# Fitting an antibody to a GerMN domain

How can an antibody grip a surface where arginines lie among exposed hydrophobic side chains? It must cover the oily patches while leaving charged groups and open backbone with either water or hydrogen-bond partners. That is the problem posed by this site on a GerMN domain-containing protein from Kutzneria albida DSM 43870.

The target sequence is: MAEPIPCEQTREVTVEVGVYDPVRGLARTWPQDYSLSFDVTPHGDVVIRGDKAGLRGLATQLLALAESDVPPRFHFRIDDFMLELDRGSMPVRIEQRD

The starting antibody Fv, with heavy and light variable domains, is: VH: QVQLQQSGPELVRPGVSVKISCKGSGYLFKFNYIHWVKQSHAESLEWIGVIDPGDSITNYNQKFKDKATMTVDISSSTAYLELARLTSEDSAIYYCARWELYRFAMDYWGQGTLVTVSS VL: DIVMTQTPKFLLVSAGDKVTITCKASQSVTDDLTWYQQKPGQSPKLLIYYADARHAGVPDRFTGSGYGTDFTFTISTVQAEDLAVYFCQQNSNKPLTFGGGTKVEIK

Computed backbone of the complex, before any changes:
Amino acid sequence: MAEPIPCEQTREVTVEVGVYDPVRGLARTWPQDYSLSFDVTPHGDVVIRGDKAGLRGLATQLLALAESDVPPRFHFRIDDFMLELDRGSMPVRIEQRD
Amino acid sequence: QVQLQQSGPELVRPGVSVKISCKGSGYLFKFNYIHWVKQSHAESLEWIGVIDPGDSITNYNQKFKDKATMTVDISSSTAYLELARLTSEDSAIYYCARWELYRFAMDYWGQGTLVTVSS
Amino acid sequence: DIVMTQTPKFLLVSAGDKVTITCKASQSVTDDLTWYQQKPGQSPKLLIYYADARHAGVPDRFTGSGYGTDFTFTISTVQAEDLAVYFCQQNSNKPLTFGGGTKVEIK
């Protein structure tokens, strides 16, 4: 008989991430038009809200930091100062740790 | 090599305007902010503002909002700082600097443009 | 505006000495604190970002520490080429503001 069928399926998603360069750092790869914000609820939960472009943009930055040639403790900060995040969003620091 | 090449020194009289250029090379100009900084003397650095070359969004230090105008020309990978109605207090070295999002810092600076306002 | 008070304003030291520079913010800047080096006749150069992270190519003798309002920059064994003015800068709030600088001279 056939092998057991898995209960759930996965898909592969391909994204292009910035390549670390000691001179240039990591390239910014955010889309030109997106929505993304971070909030903390009264119960202390972190809520990440975005449209699909914003969520994909965030995922791309996280994957870029995870690449093996990125130095330890390399990180970035985004906020609503230049509207990387929507107005009223909490600022966010994302850090790779070894 | 990341390079920010600024226009040469300006010697001008009070009341005129000057426009300083800052040409970026060795990186994707569109994707990094440009900051402008004034150095009046060795111990006095002041932030003028920041511009996103991708969409021309700006944020100015309130102190400079009636003095300075920041623009970009994407096709030439050049940022500009225009200083209006110059007085002797505007005499300084003006720097452009590339902002790097992952370091949250000005990681490369132009060589500076000396502006001298004399009567 | 956040005022950055940098001390001392001037240091005259011998090669091999330890240099310590402090920077105090008038309100919390978290770790959004950067250190720059400006050698004579040159533009500023990034040394330390996020209070304690060395920029690529910066020697191990340069270190930073701190969080909130009190920050320290140290050169563990100063060398002749370290003659410069050093600036702190906060990136937490607009306008971005710099400390008054510390001139380090080597005798």

All structures and outcomes here come from computation, and none has been measured. Residues are numbered sequentially along each chain, without an antibody numbering scheme.

## Round 1

Heavy tyrosine 102 to leucine and heavy arginine 103 to tyrosine, both in CDR-H3, join light tyrosine 49 to serine in the framework. The starting design has no reliable placement on the target, so its residues have no assignable contacts.

The modelled interface deteriorates. The variant cannot be placed either, which leaves the cause unknown.

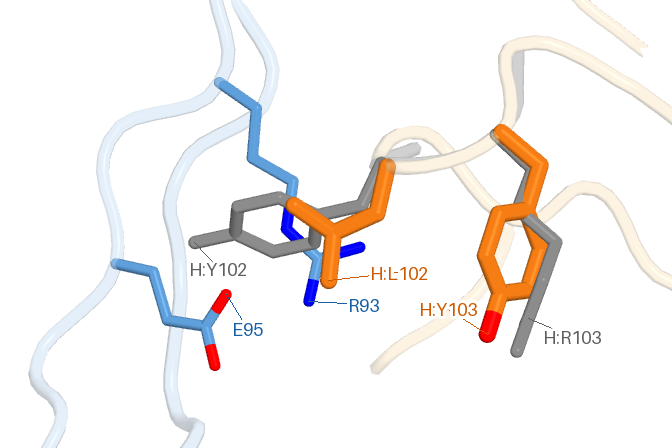
Heavy tyrosine 102 to leucine and arginine 103 to tyrosine appear near target Arg93 and Glu95, with the old binder laid onto the new pose, old side chains gray, new ones orange and target residues blue. Throughout, dashed lines are the polar contacts of just the one model drawn; the text goes by what most predictions agree on, which may be fewer bonds.

## Round 2

Light aspartate 32 to tryptophan replaces a small acid in CDR-L1 of the starting design with a broad aromatic ring.

With this change the modelled interface deteriorates. No dependable pose emerges, so extra aromatic surface here seems insufficient by itself.

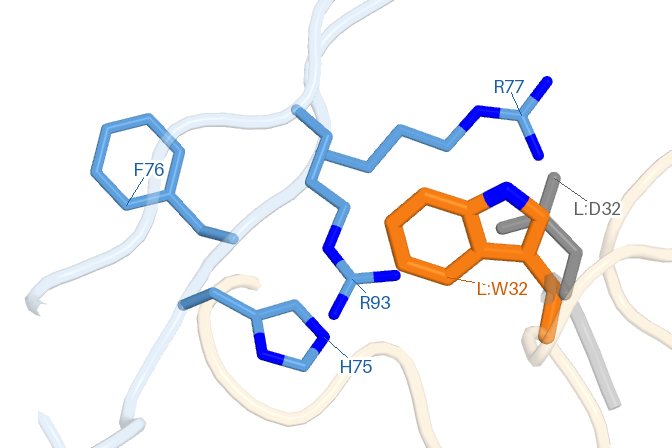
Light aspartate 32 to tryptophan is shown with target His75, Phe76, Arg77 and Arg93.

## Round 3

Heavy tyrosine 102 to serine and heavy tyrosine 108 to leucine take two rings out of CDR-H3.

The modelled interface deteriorates, and the docking is too uncertain to show why.

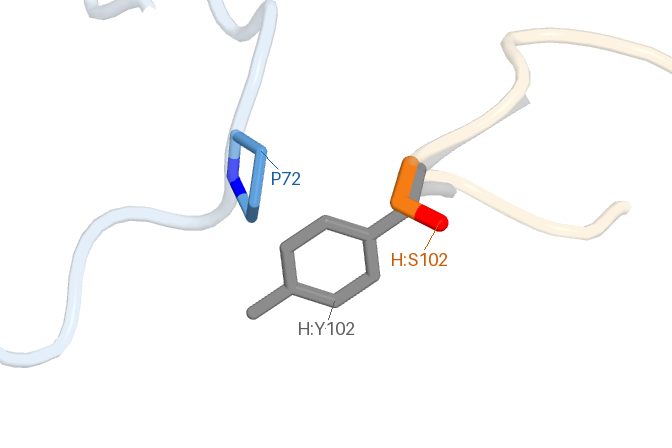
Heavy tyrosine 102 to serine is shown near target Pro72, with the old binder laid onto the new pose.

## Round 4

In CDR-H1, heavy phenylalanine 31 to threonine trades a hydrophobic ring for a small polar group.

Relative to the start, the modelled interface deteriorates. The ring may offer useful packing surface, though neither design has trustworthy contacts to confirm it.

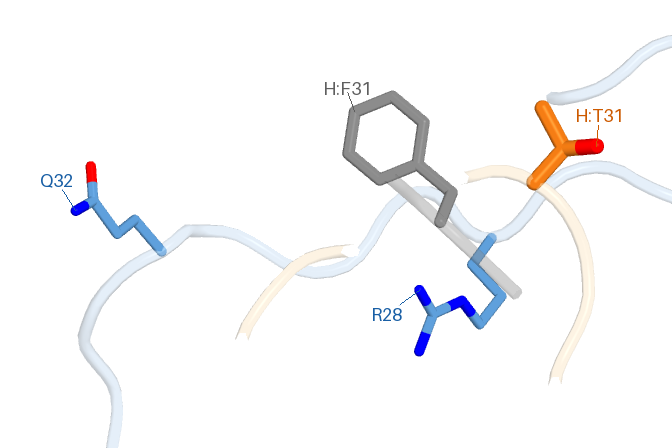
Heavy phenylalanine 31 to threonine appears beside target Arg28 and Gln32.

## Round 5

This round combines heavy arginine 103 to isoleucine with light tyrosine 50 to glutamine in CDR-L2 and light lysine 94 to tryptophan in CDR-L3, removing two positive charges.

The modelled interface deteriorates. Without a settled pose, the three effects cannot be untangled.

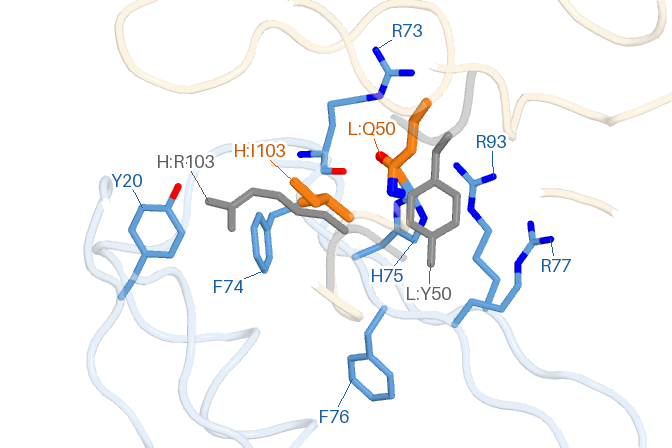
Light tyrosine 50 to glutamine and heavy arginine 103 to isoleucine are drawn with target Tyr20, Arg73 through Arg77, and Arg93.

## Round 6

Heavy aspartate 52 to asparagine neutralizes an acid in CDR-H2, while heavy tyrosine 102 to aspartate and heavy arginine 103 to valine make CDR-H3 more negative.

Again the modelled interface deteriorates, with placement unresolved. A more acidic loop is apparently not enough, despite the target's arginines.

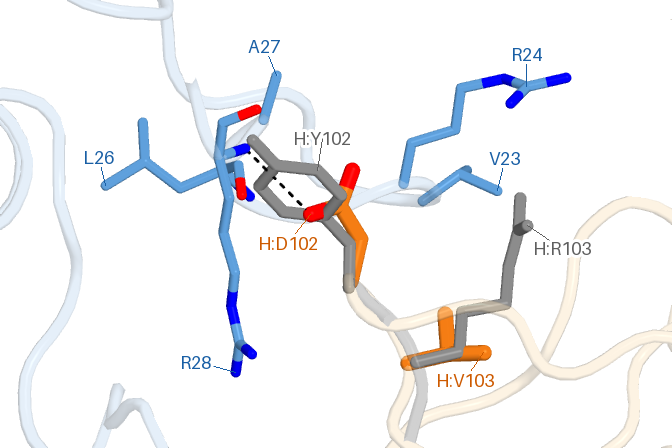
Heavy tyrosine 102 to aspartate and arginine 103 to valine appear with target Val23, Arg24 and Leu26 through Arg28, the old binder overlaid on the new pose.

## Round 7

The changes are heavy tyrosine 33 to lysine in CDR-H1, heavy phenylalanine 104 to isoleucine in CDR-H3 and light aspartate 31 to tyrosine in CDR-L1.

Together they make the modelled interface deteriorate, with no credible contacts to explain it.

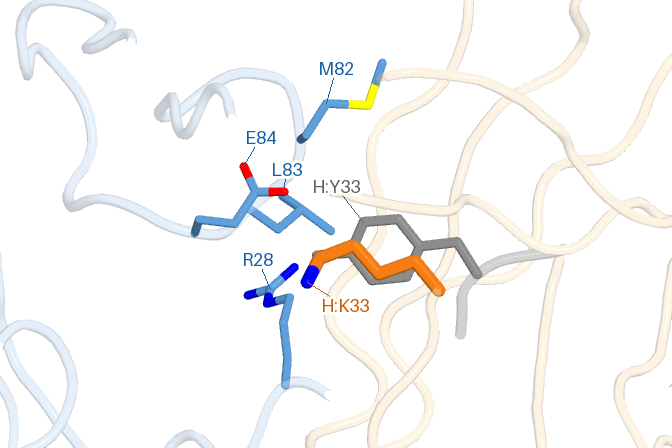
Heavy tyrosine 33 to lysine is shown with target Arg28, Met82, Leu83 and Glu84.

## Round 8

Heavy aspartate 52 to glutamate keeps the negative charge and lengthens the side chain by one carbon.

The modelled interface deteriorates. Reach may matter here, although the uncertain pose makes that a guess.

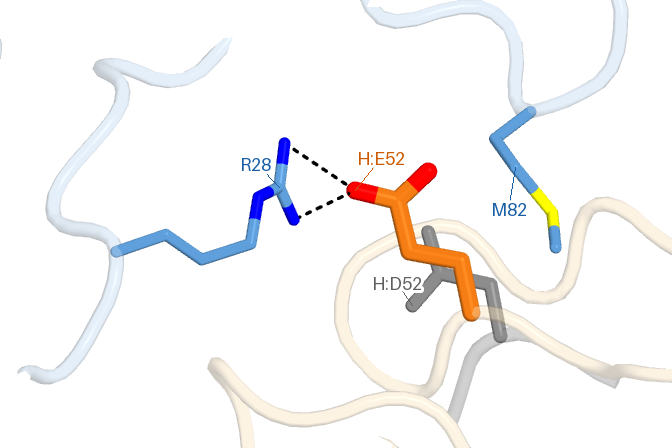
Heavy aspartate 52 to glutamate appears with target Arg28 and Met82.

## Round 9

Heavy tyrosine 27 to histidine and heavy phenylalanine 31 to arginine make CDR-H1 more polar, and light tyrosine 49 to phenylalanine removes a framework hydroxyl.

The modelled interface deteriorates, with no firm geometry to interpret. The start remains the best design so far.

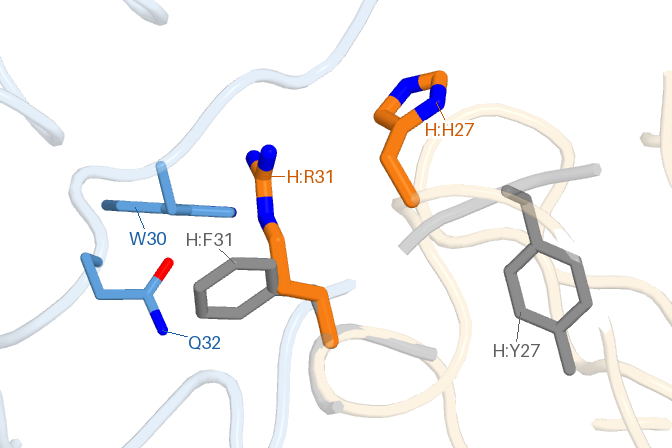
Heavy phenylalanine 31 to arginine and tyrosine 27 to histidine are drawn near target Trp30 and Gln32, the old binder overlaid on the new pose.

## Round 10

Heavy asparagine 32 to tyrosine and heavy tyrosine 33 to leucine shift a ring along CDR-H1, and light aspartate 32 to tryptophan accompanies them.

The modelled interface improves, and all three changes are carried forward. In a now credible pose, heavy Tyr32 lies against target Leu26 and Ala27 and hydrogen-bonds to the backbone of Arg24 and Ala27. Heavy Leu33 meets target Arg28 and Met82, while light Trp32 rests on target Arg77 and Arg93.

Arginine's flat tip and hydrocarbon stem can both pack against nonpolar groups, which may explain the fit. Since the tryptophan alone is unfavorable in round 2, it appears to need one or both heavy changes.

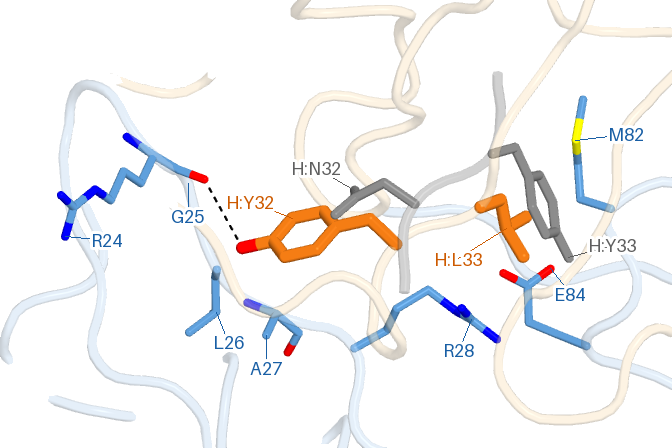
Heavy tyrosine 33 to leucine and asparagine 32 to tyrosine appear with target Arg24 through Arg28, Met82 and Glu84.

## Round 11

Heavy tyrosine 32 to isoleucine is paired with heavy glycine 54 to glutamine in CDR-H2. The tyrosine contacts target Arg24, Leu26 and Ala27, and the glycine's backbone hydrogen-bonds to target Gln32.

The modelled interface deteriorates sharply, and both changes are dropped. The antibody no longer has a reliable placement. Losing the tyrosine's ring and hydroxyl is a plausible cause, but this round cannot exclude the glutamine.

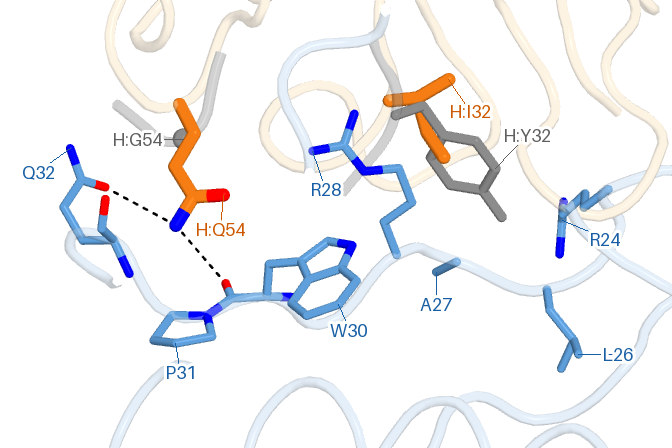
Heavy tyrosine 32 to isoleucine and glycine 54 to glutamine are shown with target Arg24, Leu26 through Arg28, and Trp30 through Gln32.

## Round 12

Heavy aspartate 55 to arginine reverses a charge in CDR-H2, where the aspartate only grazes target Gln32.

The modelled interface improves greatly, making this the best design so far. Heavy Arg55 hydrogen-bonds to the backbone of target Tyr34 and Leu83, and both packs against and hydrogen-bonds to the Tyr34 side chain. Its length and multiple donors probably reach partners that aspartate cannot.

Elsewhere, heavy Tyr102 exchanges packing on target Leu65 for Arg28, heavy Phe104 gains target Phe76, and light Tyr50 gains target Phe74.

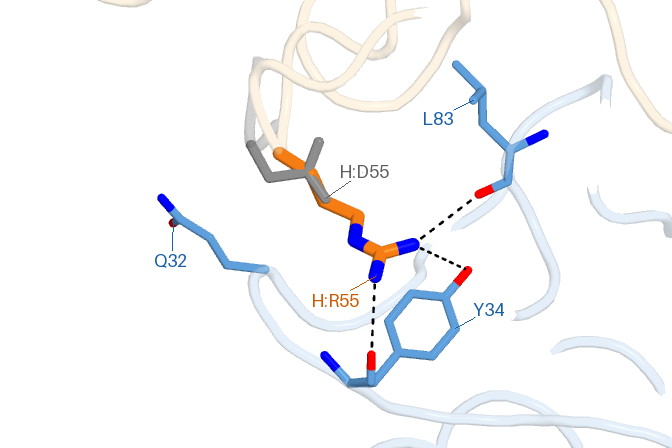
Heavy aspartate 55 to arginine is drawn with target Gln32, Tyr34 and Leu83.

## Round 13

Heavy glycine 54 to tyrosine and heavy isoleucine 57 to tyrosine add rings to CDR-H2. The glycine now just brushes target Gln32, and the isoleucine sits against target Leu83.

The modelled interface improves, so both are kept. Heavy Tyr54 covers target Pro31 and Gln32, with its backbone hydrogen-bonded to Gln32, while heavy Tyr57 retains the Leu83 contact. Heavy Leu101 also reaches target Ile78.

The added packing may outweigh the hydrogen bonds lost between heavy Arg103 and target Tyr20 and between the light Asn91 backbone and target Arg77. Neither tyrosine can be credited alone.

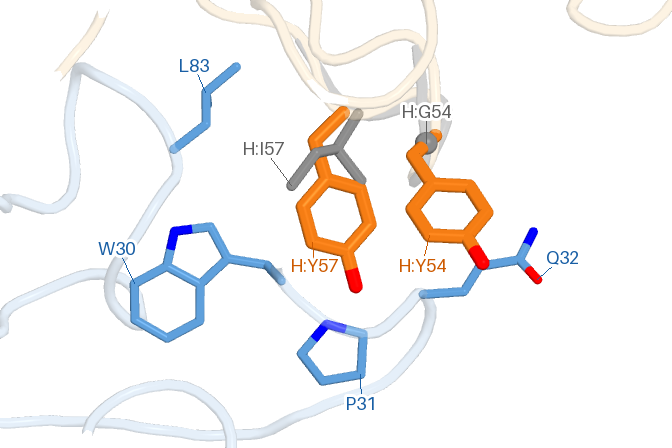
Heavy glycine 54 to tyrosine and isoleucine 57 to tyrosine appear with target Trp30, Pro31, Gln32 and Leu83.

## Round 14

Heavy tyrosine 54 to glycine comes with heavy leucine 101 to isoleucine and heavy arginine 103 to glutamate. The tyrosine covers target Pro31 and Gln32, and the leucine touches target Arg28, Phe76 and Ile78. The arginine lies against target Phe74 and hydrogen-bonds to the Pro22 backbone.

The modelled interface deteriorates severely, losing its defined pose, and the changes are discarded. Earlier designs dock with heavy Gly54, so suspicion falls on CDR-H3: isoleucine branches closer to the backbone, and glutamate cannot donate arginine's hydrogen bond.

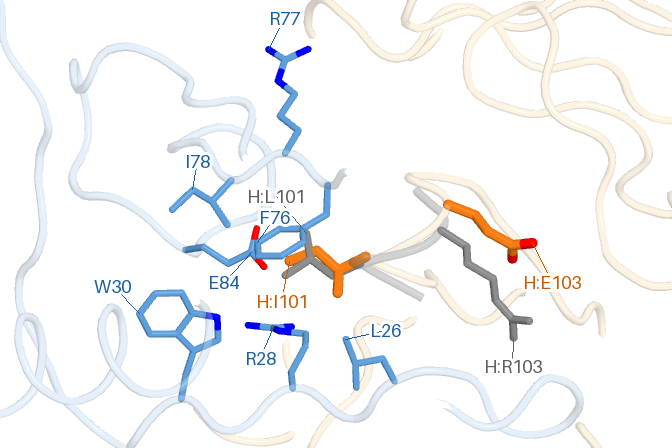
Heavy leucine 101 to isoleucine and arginine 103 to glutamate are shown among target residues including Leu26, Arg28, Phe76 and Ile78.

## Round 15

Heavy isoleucine 51 to leucine and heavy tyrosine 54 to glutamine both lie in CDR-H2. The isoleucine scarcely reaches target Leu83, while the tyrosine rests on target Pro31 and Gln32.

The modelled interface is essentially unchanged, and the round 13 design stays. Heavy Leu51 remains marginal, and light Leu96 loses target Met82. Heavy Gln54 keeps the Gln32 contacts and hydrogen-bonds to the backbone of target Trp30 and Pro31, perhaps compensating for the ring. This tolerance points to heavy Ile32 as the likelier problem in round 11, although the surrounding sequence differs.

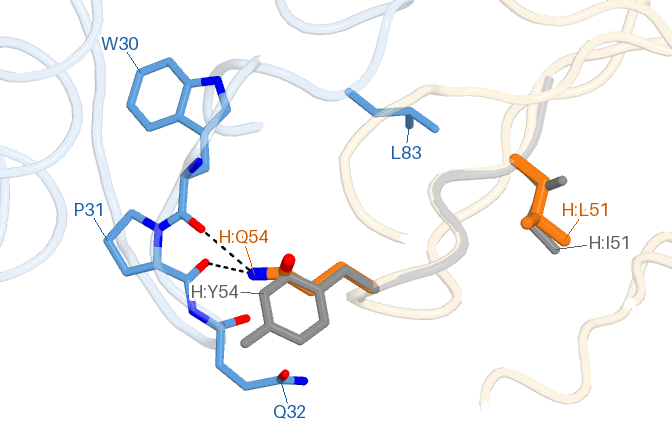
Heavy tyrosine 54 to glutamine and isoleucine 51 to leucine appear with target Trp30, Pro31, Gln32 and Leu83.

## Round 16

CDR-H3 receives heavy arginine 98 to aspartate and heavy leucine 101 to phenylalanine. The arginine hydrogen-bonds to the backbone of target Arg24, and the leucine nestles against target Arg28, Phe76 and Ile78.

The modelled interface deteriorates markedly, and neither change is kept. Heavy Asp98 forms a salt bridge with target Arg24, and heavy Asn59 gains contacts with target Asp80 and Leu83. However, heavy Phe101 packs against target Arg28 and Glu84, leaving Phe76 and Ile78. Heavy Phe31 loses target Arg28, and heavy Tyr32 gives up target Leu26 and its Ala27 hydrogen bond while gaining packing on Arg24.

The new charge pair seemingly cannot repay the disturbed packing, for which either change could be responsible.

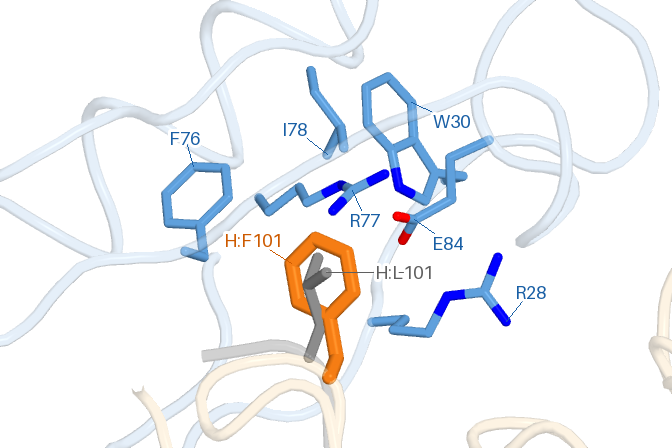
Heavy leucine 101 to phenylalanine is drawn with target Arg28, Trp30, Phe76 through Ile78, and Glu84.

## Round 17

Heavy phenylalanine 31 to tyrosine adds a hydroxyl to a ring lying along target Ala27, Arg28 and Thr29. Heavy isoleucine 51 to tyrosine enlarges a residue that hardly meets target Leu83.

The modelled interface deteriorates steeply, and the pair is set aside. Both tyrosines keep their predecessors' contacts, so local interactions do not explain it. Farther away, heavy Asn59, heavy Phe104 and light Tyr50 lose packing on target Phe81, Phe76 and Phe74 respectively, while heavy Arg103 regains its bond to target Tyr20. The added bulk may shift how the antibody sits.

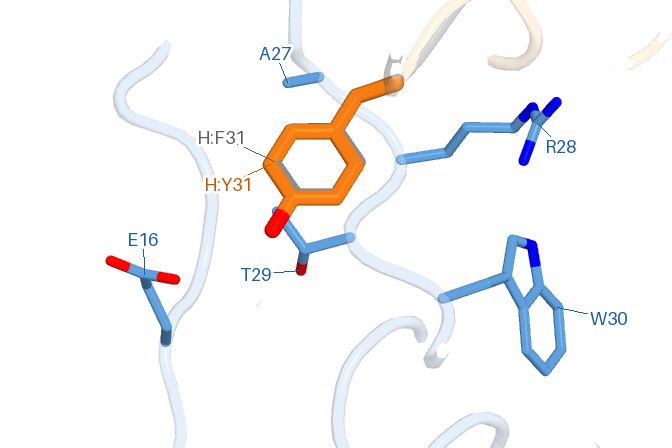
Heavy phenylalanine 31 to tyrosine appears with target Glu16 and Ala27 through Trp30.

## What this target wants

The best design overall comes from round 13, with a confidently modelled interface greatly improved over the start. It carries heavy Tyr32, Leu33, Tyr54, Arg55 and Tyr57, plus light Trp32.

Its sequence is: VH: QVQLQQSGPELVRPGVSVKISCKGSGYLFKFYLIHWVKQSHAESLEWIGVIDPYRSYTNYNQKFKDKATMTVDISSSTAYLELARLTSEDSAIYYCARWELYRFAMDYWGQGTLVTVSS VL: DIVMTQTPKFLLVSAGDKVTITCKASQSVTDWLTWYQQKPGQSPKLLIYYADARHAGVPDRFTGSGYGTDFTFTISTVQAEDLAVYFCQQNSNKPLTFGGGTKVEIK

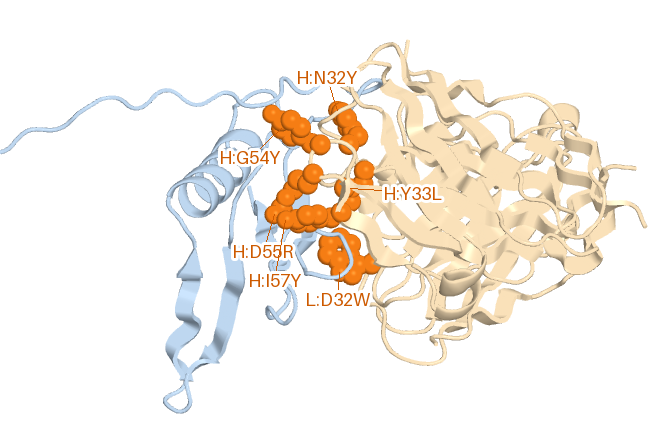
The whole final complex shows the target in pale blue and the binder in pale orange, with side chains that differ from the start as orange spheres.

The predictions favor hydrophobic packing combined with hydrogen bonds to the target's backbone. Aromatic heavy Phe31 and Tyr32 cover the target loop from Leu26 to Thr29. Heavy Leu33 and Leu101 pack against target Arg28, which pairs with the short acid of heavy Asp52. The rings of heavy Tyr102 and Phe104 and light Trp32 and Tyr50 cover the target strand from Phe74 to Arg77.

The clearest single predicted gain is a long hydrogen-bond donor, arginine, at heavy 55. Nearby, heavy 54 appears to accept tyrosine or glutamine, and heavy 57 supplies packing on target Leu83.

The predictions also favor keeping heavy Arg98 and Arg103, which bond to target backbone. They disfavor combinations that put acids there, reshape heavy Leu101, remove the heavy Tyr32 ring or place tyrosines at both heavy 31 and 51. Although the site is rich in arginine, close packing and well-placed donors appear to serve it better than added negative charge.